Mutations in an antibody Fv against the glycine cleavage system H protein

The target is the lipoyl-binding domain of this protein from Bacteroides thetaiotaomicron: IAYVGITDYAQEQLGDIVFVDIPTVGETLEAGETFGTIEVVKTISDLFLPLAGEILEQNEALEENPELVNKDPYGEGWLIKMK

The starting antibody is: VH: QVQLPESGPRLVKPSETLSLTCSVSGESINNRRAIYTWIRQHPGKGLEWIGNIIAGVSPQYSPSLKTRLTISIDTSKNQFYLRLNSATAADTAVYYCARDRRGPSTRDGPIIETVVWGQGTTVTVSS VL: DIVMTQSPLSLPVTPGEPASISCRSSQSLLRPGVKANLDWYLQKPGQSPQLLIYLVSNRASGVPDRFSGSGSGTYFTLKISRVEAEDVGVYYCMQFLQNSGTFGQGTKVEIK

Folding the sequences together gives this model.
Amino acid sequence: IAYVGITDYAQEQLGDIVFVDIPTVGETLEAGETFGTIEVVKTISDLFLPLAGEILEQNEALEENPELVNKDPYGEGWLIKMK
Amino acid sequence: QVQLPESGPRLVKPSETLSLTCSVSGESINNRRAIYTWIRQHPGKGLEWIGNIIAGVSPQYSPSLKTRLTISIDTSKNQFYLRLNSATAADTAVYYCARDRRGPSTRDGPIIETVVWGQGTTVTVSS
Amino acid sequence: DIVMTQSPLSLPVTPGEPASISCRSSQSLLRPGVKANLDWYLQKPGQSPQLLIYLVSNRASGVPDRFSGSGSGTYFTLKISRVEAEDVGVYYCMQFLQNSGTFGQGTKVEIK
């Protein structure tokens, strides 16, 4: 089981995150495939999977509190769990 | 149902500040996933984006208006505002507020987007 | 600033016929790993604008499937497969890139 998120550097480079969308829960994807998107005010960027595997869960807290990705990228701001 | 009535003075004298209010009902404006926007339309012409704001995020402004423009939010009143300093006749237009909200995609579908517009308010800048 | 140029500016149509409107940007809207933020709006006579198409090709809720959007880079198209009388109004494309938005000048669709 692995948690996937973005780095503190990446969230700082992106800016204020307002939306995270992970439509791929339950799917098995290859490394480098898009597993979701992340939005910084009107800019919608793809999220690329770092390792091949099955996407088990998304972080449901991000639906109402996407700023957790900025505030706590290594903790509460995780994006998905995978195996 | 979300509604976005615009309000403010309909006549503004040249050199004065054009000030408008958008009152949001049917949802809380304190919402990181909703983008609140001002747009205008000059008489007989097309649409012009003015700027937008999200609660807790710095506003974005049209480069052509930026030096005269302030957009702000008051979450306790559930309102957002337009201030345009040093008004001229060229600022005569219908002013709209709008709200853009994104929702999650499905496995087979795209990111969901919904937009609600106010009915617009006409502002005339004249002596 | 990115300038959006629509063609044609006036489009008389007969109900039942297809219609096509193009929108060209002064610079490419393509960015690696970034969705192209190109939308289409319709302003019916006497009404506020309404969203038809977002992110190039996605129909907004309630928009009939006779409307479709396509394109990439600098060239984008809105198509109406069979125009109905209720489709009259002014159509605008809009881009949002580089933290600012610009509309095209509009295309007036009317019954001839």

The site is an acidic surface, largely of strands, with nonpolar patches at Val18, Phe19 and Ile44 and a loop carrying Val41 and Lys42. Antibody residues are prefixed H: (heavy) or L: (light) and numbered sequentially along each chain; unprefixed residues belong to the target. All structures and outcomes here are computed, and none has been tested experimentally. Each mutant is built on and compared with the incumbent, the best design so far.

The first mutant has asparagine in place of H:Arg107, which forms a salt bridge with Glu27, and isoleucine in place of L:Phe96, which rests against Lys42. It ranks far worse than the starting design. No reliable pose emerges; losing either the charge pair or the aromatic ring could be responsible.

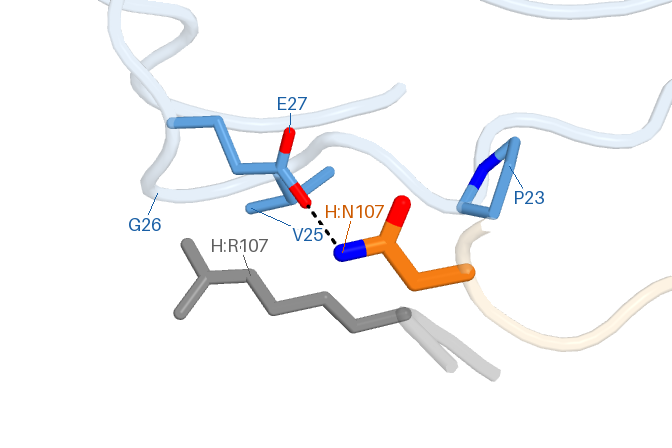
Asparagine replaces H:Arg107 near Glu27, with the old side chain gray, the new one orange and target residues blue. Here and below, any dashes link polar atoms that lie close in one sampled model; the description keeps to bonds found in a majority of the models.

The second puts proline in place of H:Ile35 and glutamate in place of H:Asp100, both Lys42 contacts, and alanine in place of L:Gly33, whose backbone hydrogen-bonds to that of Asp46. Predicted binding is greatly reduced, and the placement is uncertain. Adding proline or removing glycine restricts a backbone, which may distort these loops.

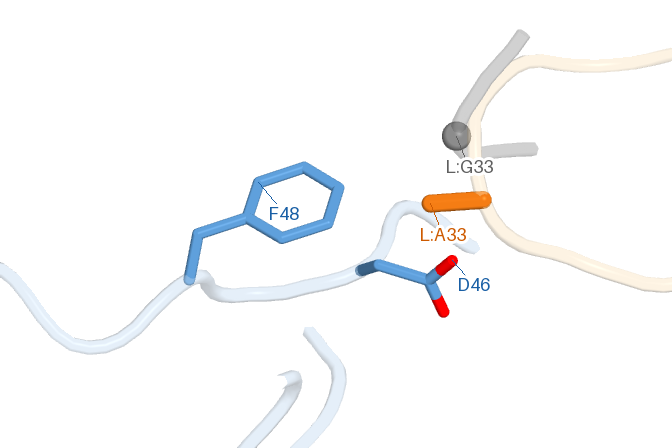
Alanine at L:33 is overlaid on the incumbent's pose near Asp46 and Phe48.

Next come glutamate in place of H:Ile111 and phenylalanine in place of L:Leu55, both touching Ile44, with methionine in place of L:Phe96 beside Lys42. The calculation strongly disfavors them and gives no dependable pose. An acid may be ill-suited to a nonpolar patch on an acidic surface.

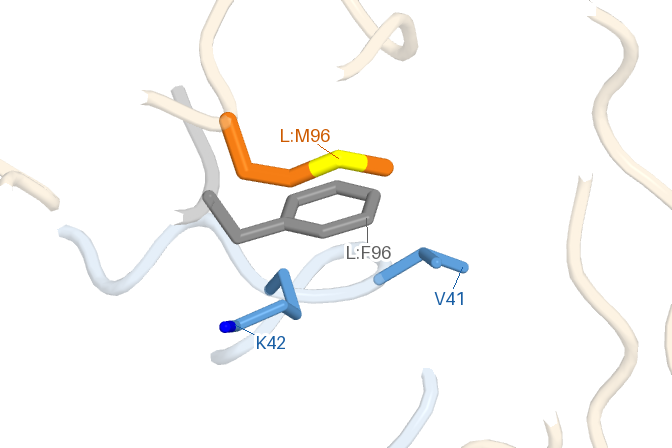
Methionine replaces L:Phe96 near Val41 and Lys42.

The fourth mutant has phenylalanine in place of H:Arg33, which touches Phe19 and pairs with Glu63; serine in place of H:Arg102, which touches Ile44 and pairs with Glu39; and arginine in place of H:Ser105, a hydrogen-bond partner of Asp21. It scores below the incumbent. H:Phe33 keeps the Phe19 contact and H:Arg105 takes over Glu39, which H:Ser102 only grazes. However, the pose shifts and H:Arg107 loses Glu27, so the relocated charge apparently cannot make up for the lost pairs.

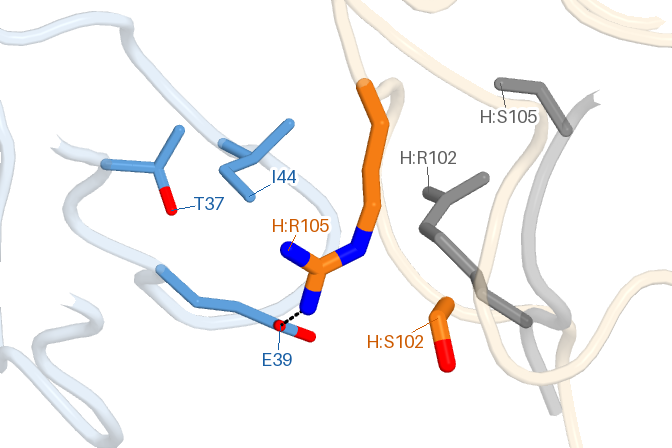
Serine at H:102 and arginine at H:105 appear near Glu39 and Ile44, with the old binder overlaid on the new pose.

The fifth uses isoleucine in place of H:Val57, which touches Asp16; isoleucine in place of H:Arg102, the partner of Glu39; and histidine in place of H:Gly103, which grazes Phe19. The set is predicted to be very harmful. H:Ile57 retains Asp16 and H:His103 lies against Phe19, Glu39 and Ile44, but the Glu39 salt bridge disappears, along with the contacts of H:Arg32 with Pro66 and H:Ile111 with Ile44. The added packing seems a poor exchange.

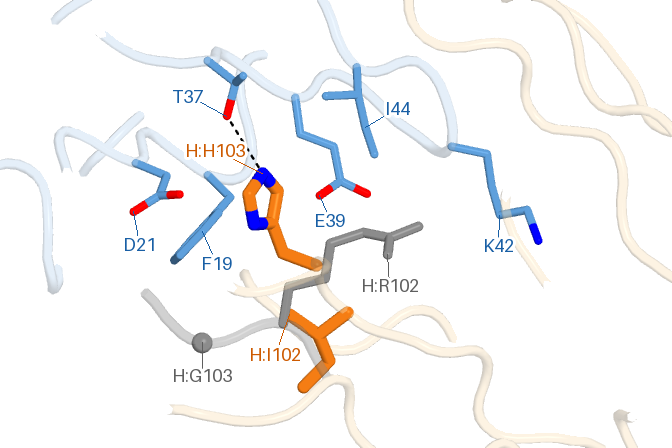
Isoleucine at H:102 and histidine at H:103 are shown near Phe19, Glu39 and Ile44.

The sixth combines glutamine in place of H:Arg32, which lies on Val18 and Pro66, tyrosine in place of H:Arg107 at Glu27, and serine in place of L:Gly33 at Asp46. It ranks far worse, without a trustworthy pose. Removing two positive charges plausibly lessens attraction to this acidic surface.

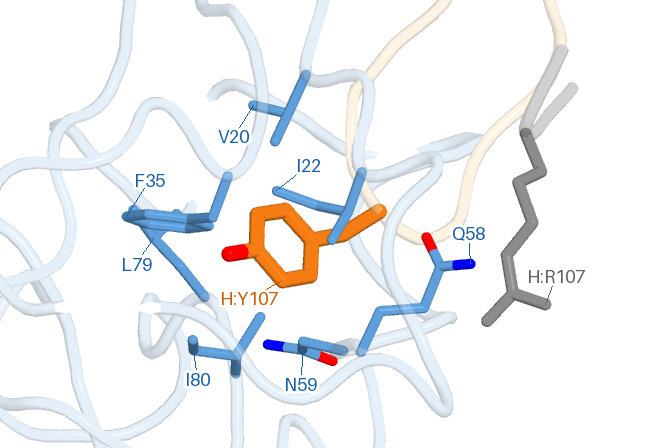
Tyrosine at H:107 is overlaid on the incumbent's pose, with target residues including Val20, Ile22 and Phe35.

Mutant seven carries lysine in place of H:Arg32 and aspartate in place of H:Ile54, both Val18 contacts, plus valine in place of L:Phe96 beside Lys42. Predicted binding is sharply reduced and the pose is unresolved. Lysine preserves the charge, but aspartate may fit badly where isoleucine met Val18 and Val41.

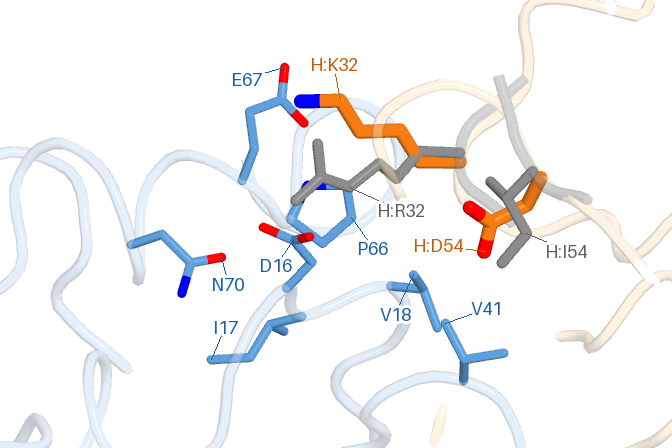
Lysine at H:32 and aspartate at H:54 are overlaid on the incumbent's pose near Val18, Val41 and Pro66.

The eighth has tyrosine in place of H:Arg33, which contacts Phe19 and Glu63, and phenylalanine in place of H:Val57 at Asp16. It is disfavored by the calculation. In a shifted pose, H:Tyr33 merely brushes Glu39, H:Phe57 meets Val18, and H:Ser105 loses its backbone bond to Asp21. The rings may displace the antibody from its earlier contacts.

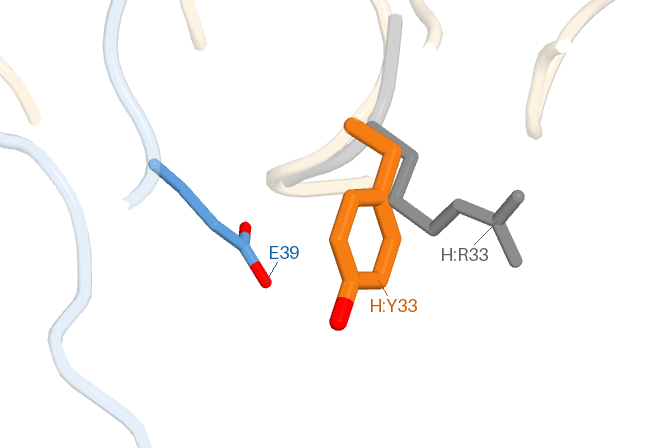
Tyrosine at H:33 is shown near Glu39, with the old binder overlaid on the new pose.

The ninth introduces glutamine in place of H:Ile35 at Lys42, histidine in place of H:Val57 at Asp16, and methionine in place of H:Pro104, which skims Phe19 and Asp21. It scores far below the incumbent. With no credible pose, the contacts cannot explain why.

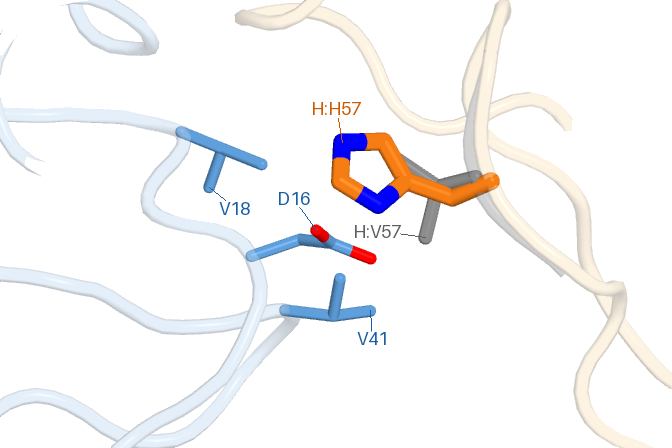
Histidine at H:57 is overlaid on the incumbent's pose near Asp16, Val18 and Val41.

The tenth has leucine in place of H:Arg32, over Val18 and Pro66, and valine in place of H:Arg107, opposite Glu27. This pair is predicted to be highly harmful, leaving the placement in doubt. Nonpolar side chains can pack, but probably cannot stand in for arginine's charge and reach.

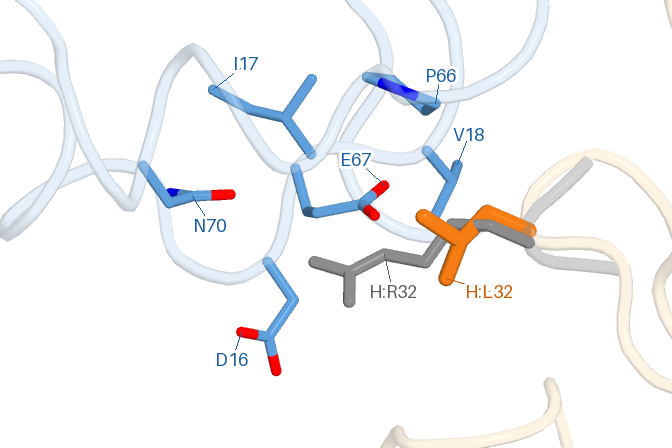
Leucine at H:32 is overlaid on the incumbent's pose near Val18, Pro66 and Glu67.

Mutant eleven brings tryptophan in place of H:Arg33 at Phe19 and Glu63, aspartate in place of H:Asn52, which grazes Val41 and Lys42, and leucine in place of H:Ser105 at Asp21. It ranks much worse and has no reliable pose. Extra bulk and a more negative charge are both possible causes.

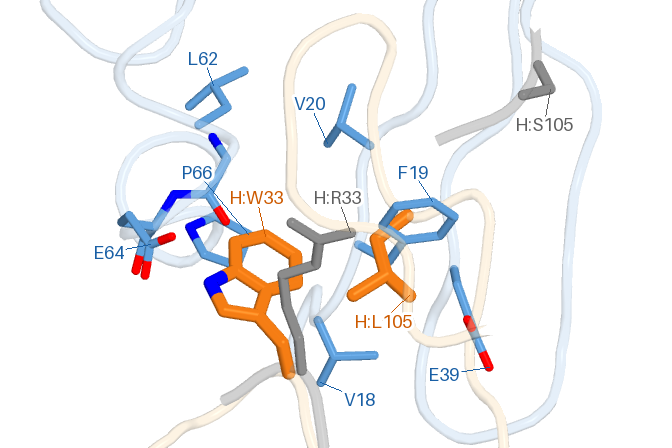
Leucine at H:105 and tryptophan at H:33 are overlaid on the incumbent's pose near Phe19, Glu39 and Glu63.

The twelfth pairs threonine in place of H:Arg32, on Val18 and Pro66, with histidine in place of L:Gly33, backbone-bonded to Asp46. The calculation heavily disfavors it, and the pose is indeterminate. Threonine may be too short, or the light-chain loop may need glycine's flexibility.

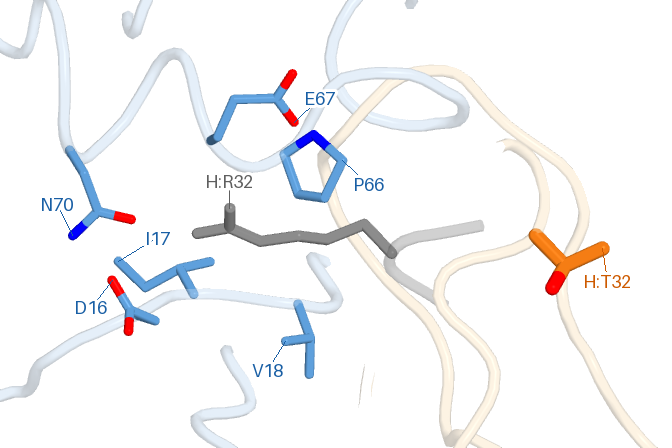
Threonine at H:32 is overlaid on the incumbent's pose near Val18, Pro66 and Glu67.

The thirteenth has glutamate in place of H:Asp100, which pairs with Lys42; alanine in place of H:Ser105, which hydrogen-bonds to Asp21; and tyrosine in place of L:Lys35, which touches Ile44 and pairs with Asp46. Predicted binding is improved, and this becomes the incumbent. H:Glu100 keeps the salt bridge, suggesting that it was not the second mutant's main problem. H:Ala105 packs against Asp21 and retains the backbone bond. L:Tyr35 keeps its backbone bond to Ile44, covers Ile44 and Asp46, and hydrogen-bonds to the latter. H:Arg107 also gains Thr24, and H:Pro110 takes over from H:Ile111 at Ile44. Closer packing with polar pairing largely intact may explain the gain.

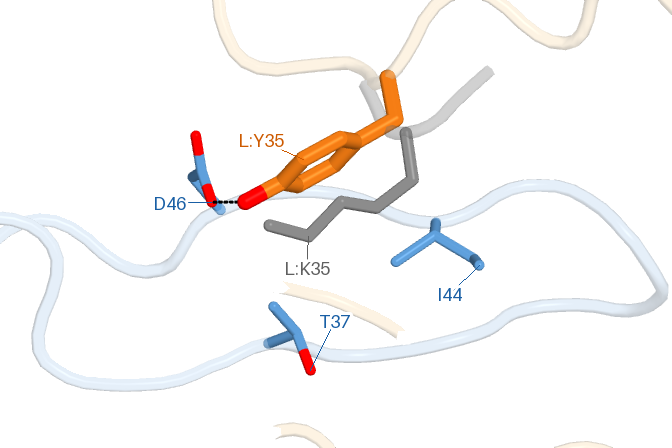
Tyrosine replaces L:Lys35 near Thr37, Ile44 and Asp46.

The fourteenth adds valine in place of H:Ile54, which touches Val18 and Val41; lysine in place of H:Pro104, which grazes Asp21; and tyrosine in place of L:Phe96 beside Lys42. It scores above the incumbent, and all three mutations are kept. H:Val54 holds only Val41, which H:Gln60 releases, and H:Lys104 just brushes Asp21 and Glu63. L:Tyr96 stays against Lys42, while H:Arg102 gains a hydrogen bond to that residue's backbone. This bond or the added positive charge may help.

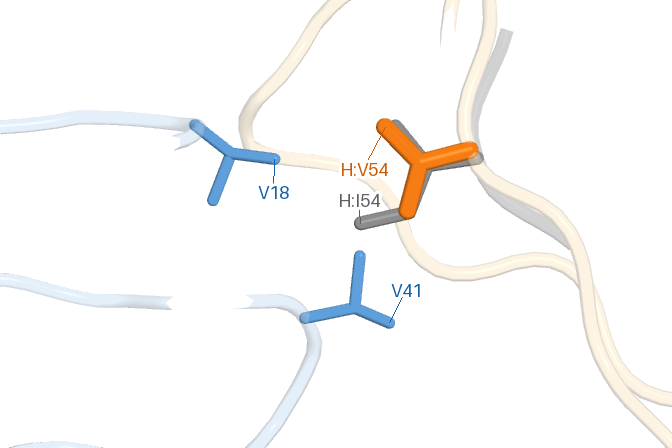
Valine replaces H:Ile54 near Val18 and Val41.

The fifteenth places asparagine in place of H:Gln60 and isoleucine in place of L:Ala36, neither of which steadily touches the target. It ranks better and becomes the incumbent. H:Asn60 only grazes Val41 and L:Ile36 makes no steady contact, so the contacts leave the gain unexplained.

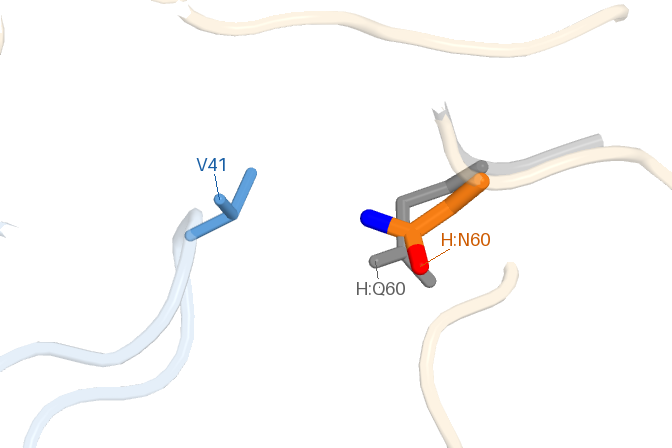
Asparagine replaces H:Gln60 near Val41.

This design, carrying the mutations of mutants thirteen to fifteen, is the best overall. It ranks far better than the start and has a confidently predicted interface. Its sequence is: VH: QVQLPESGPRLVKPSETLSLTCSVSGESINNRRAIYTWIRQHPGKGLEWIGNIVAGVSPNYSPSLKTRLTISIDTSKNQFYLRLNSATAADTAVYYCARERRGKATRDGPIIETVVWGQGTTVTVSS VL: DIVMTQSPLSLPVTPGEPASISCRSSQSLLRPGVYINLDWYLQKPGQSPQLLIYLVSNRASGVPDRFSGSGSGTYFTLKISRVEAEDVGVYYCMQYLQNSGTFGQGTKVEIK

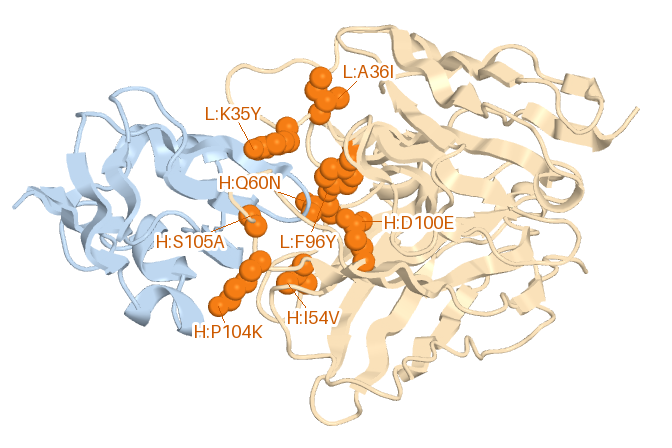
The final complex shows the target in pale blue, the antibody in pale orange and the mutated side chains as orange spheres.

The predictions favor arginines facing the target's acids: in the final model, H:Arg32 pairs with Glu67, H:Arg33 with Asp21, H:Arg102 with Glu39 and H:Arg107 with Glu27. Lys42 takes the opposite charge, from H:Glu100 and L:Asp39, with H:Ile35 and an aromatic ring at L:96 alongside and L:Asn37 bonding to its backbone. Ile44 and Asp46 are served by backbone bonds from L:Tyr35 and L:Gly33, together with the tyrosine's ring and hydroxyl. A small residue suits H:105, and a nonpolar one suits H:54.

The calculation disfavors every mutant that replaces one of those arginines, L:Gly33 or H:Ile35, removes the ring at L:96, enlarges H:57 or H:105, or puts an acid at H:54 or H:111. No mutation was tested alone, so each of these preferences is an inference from combinations.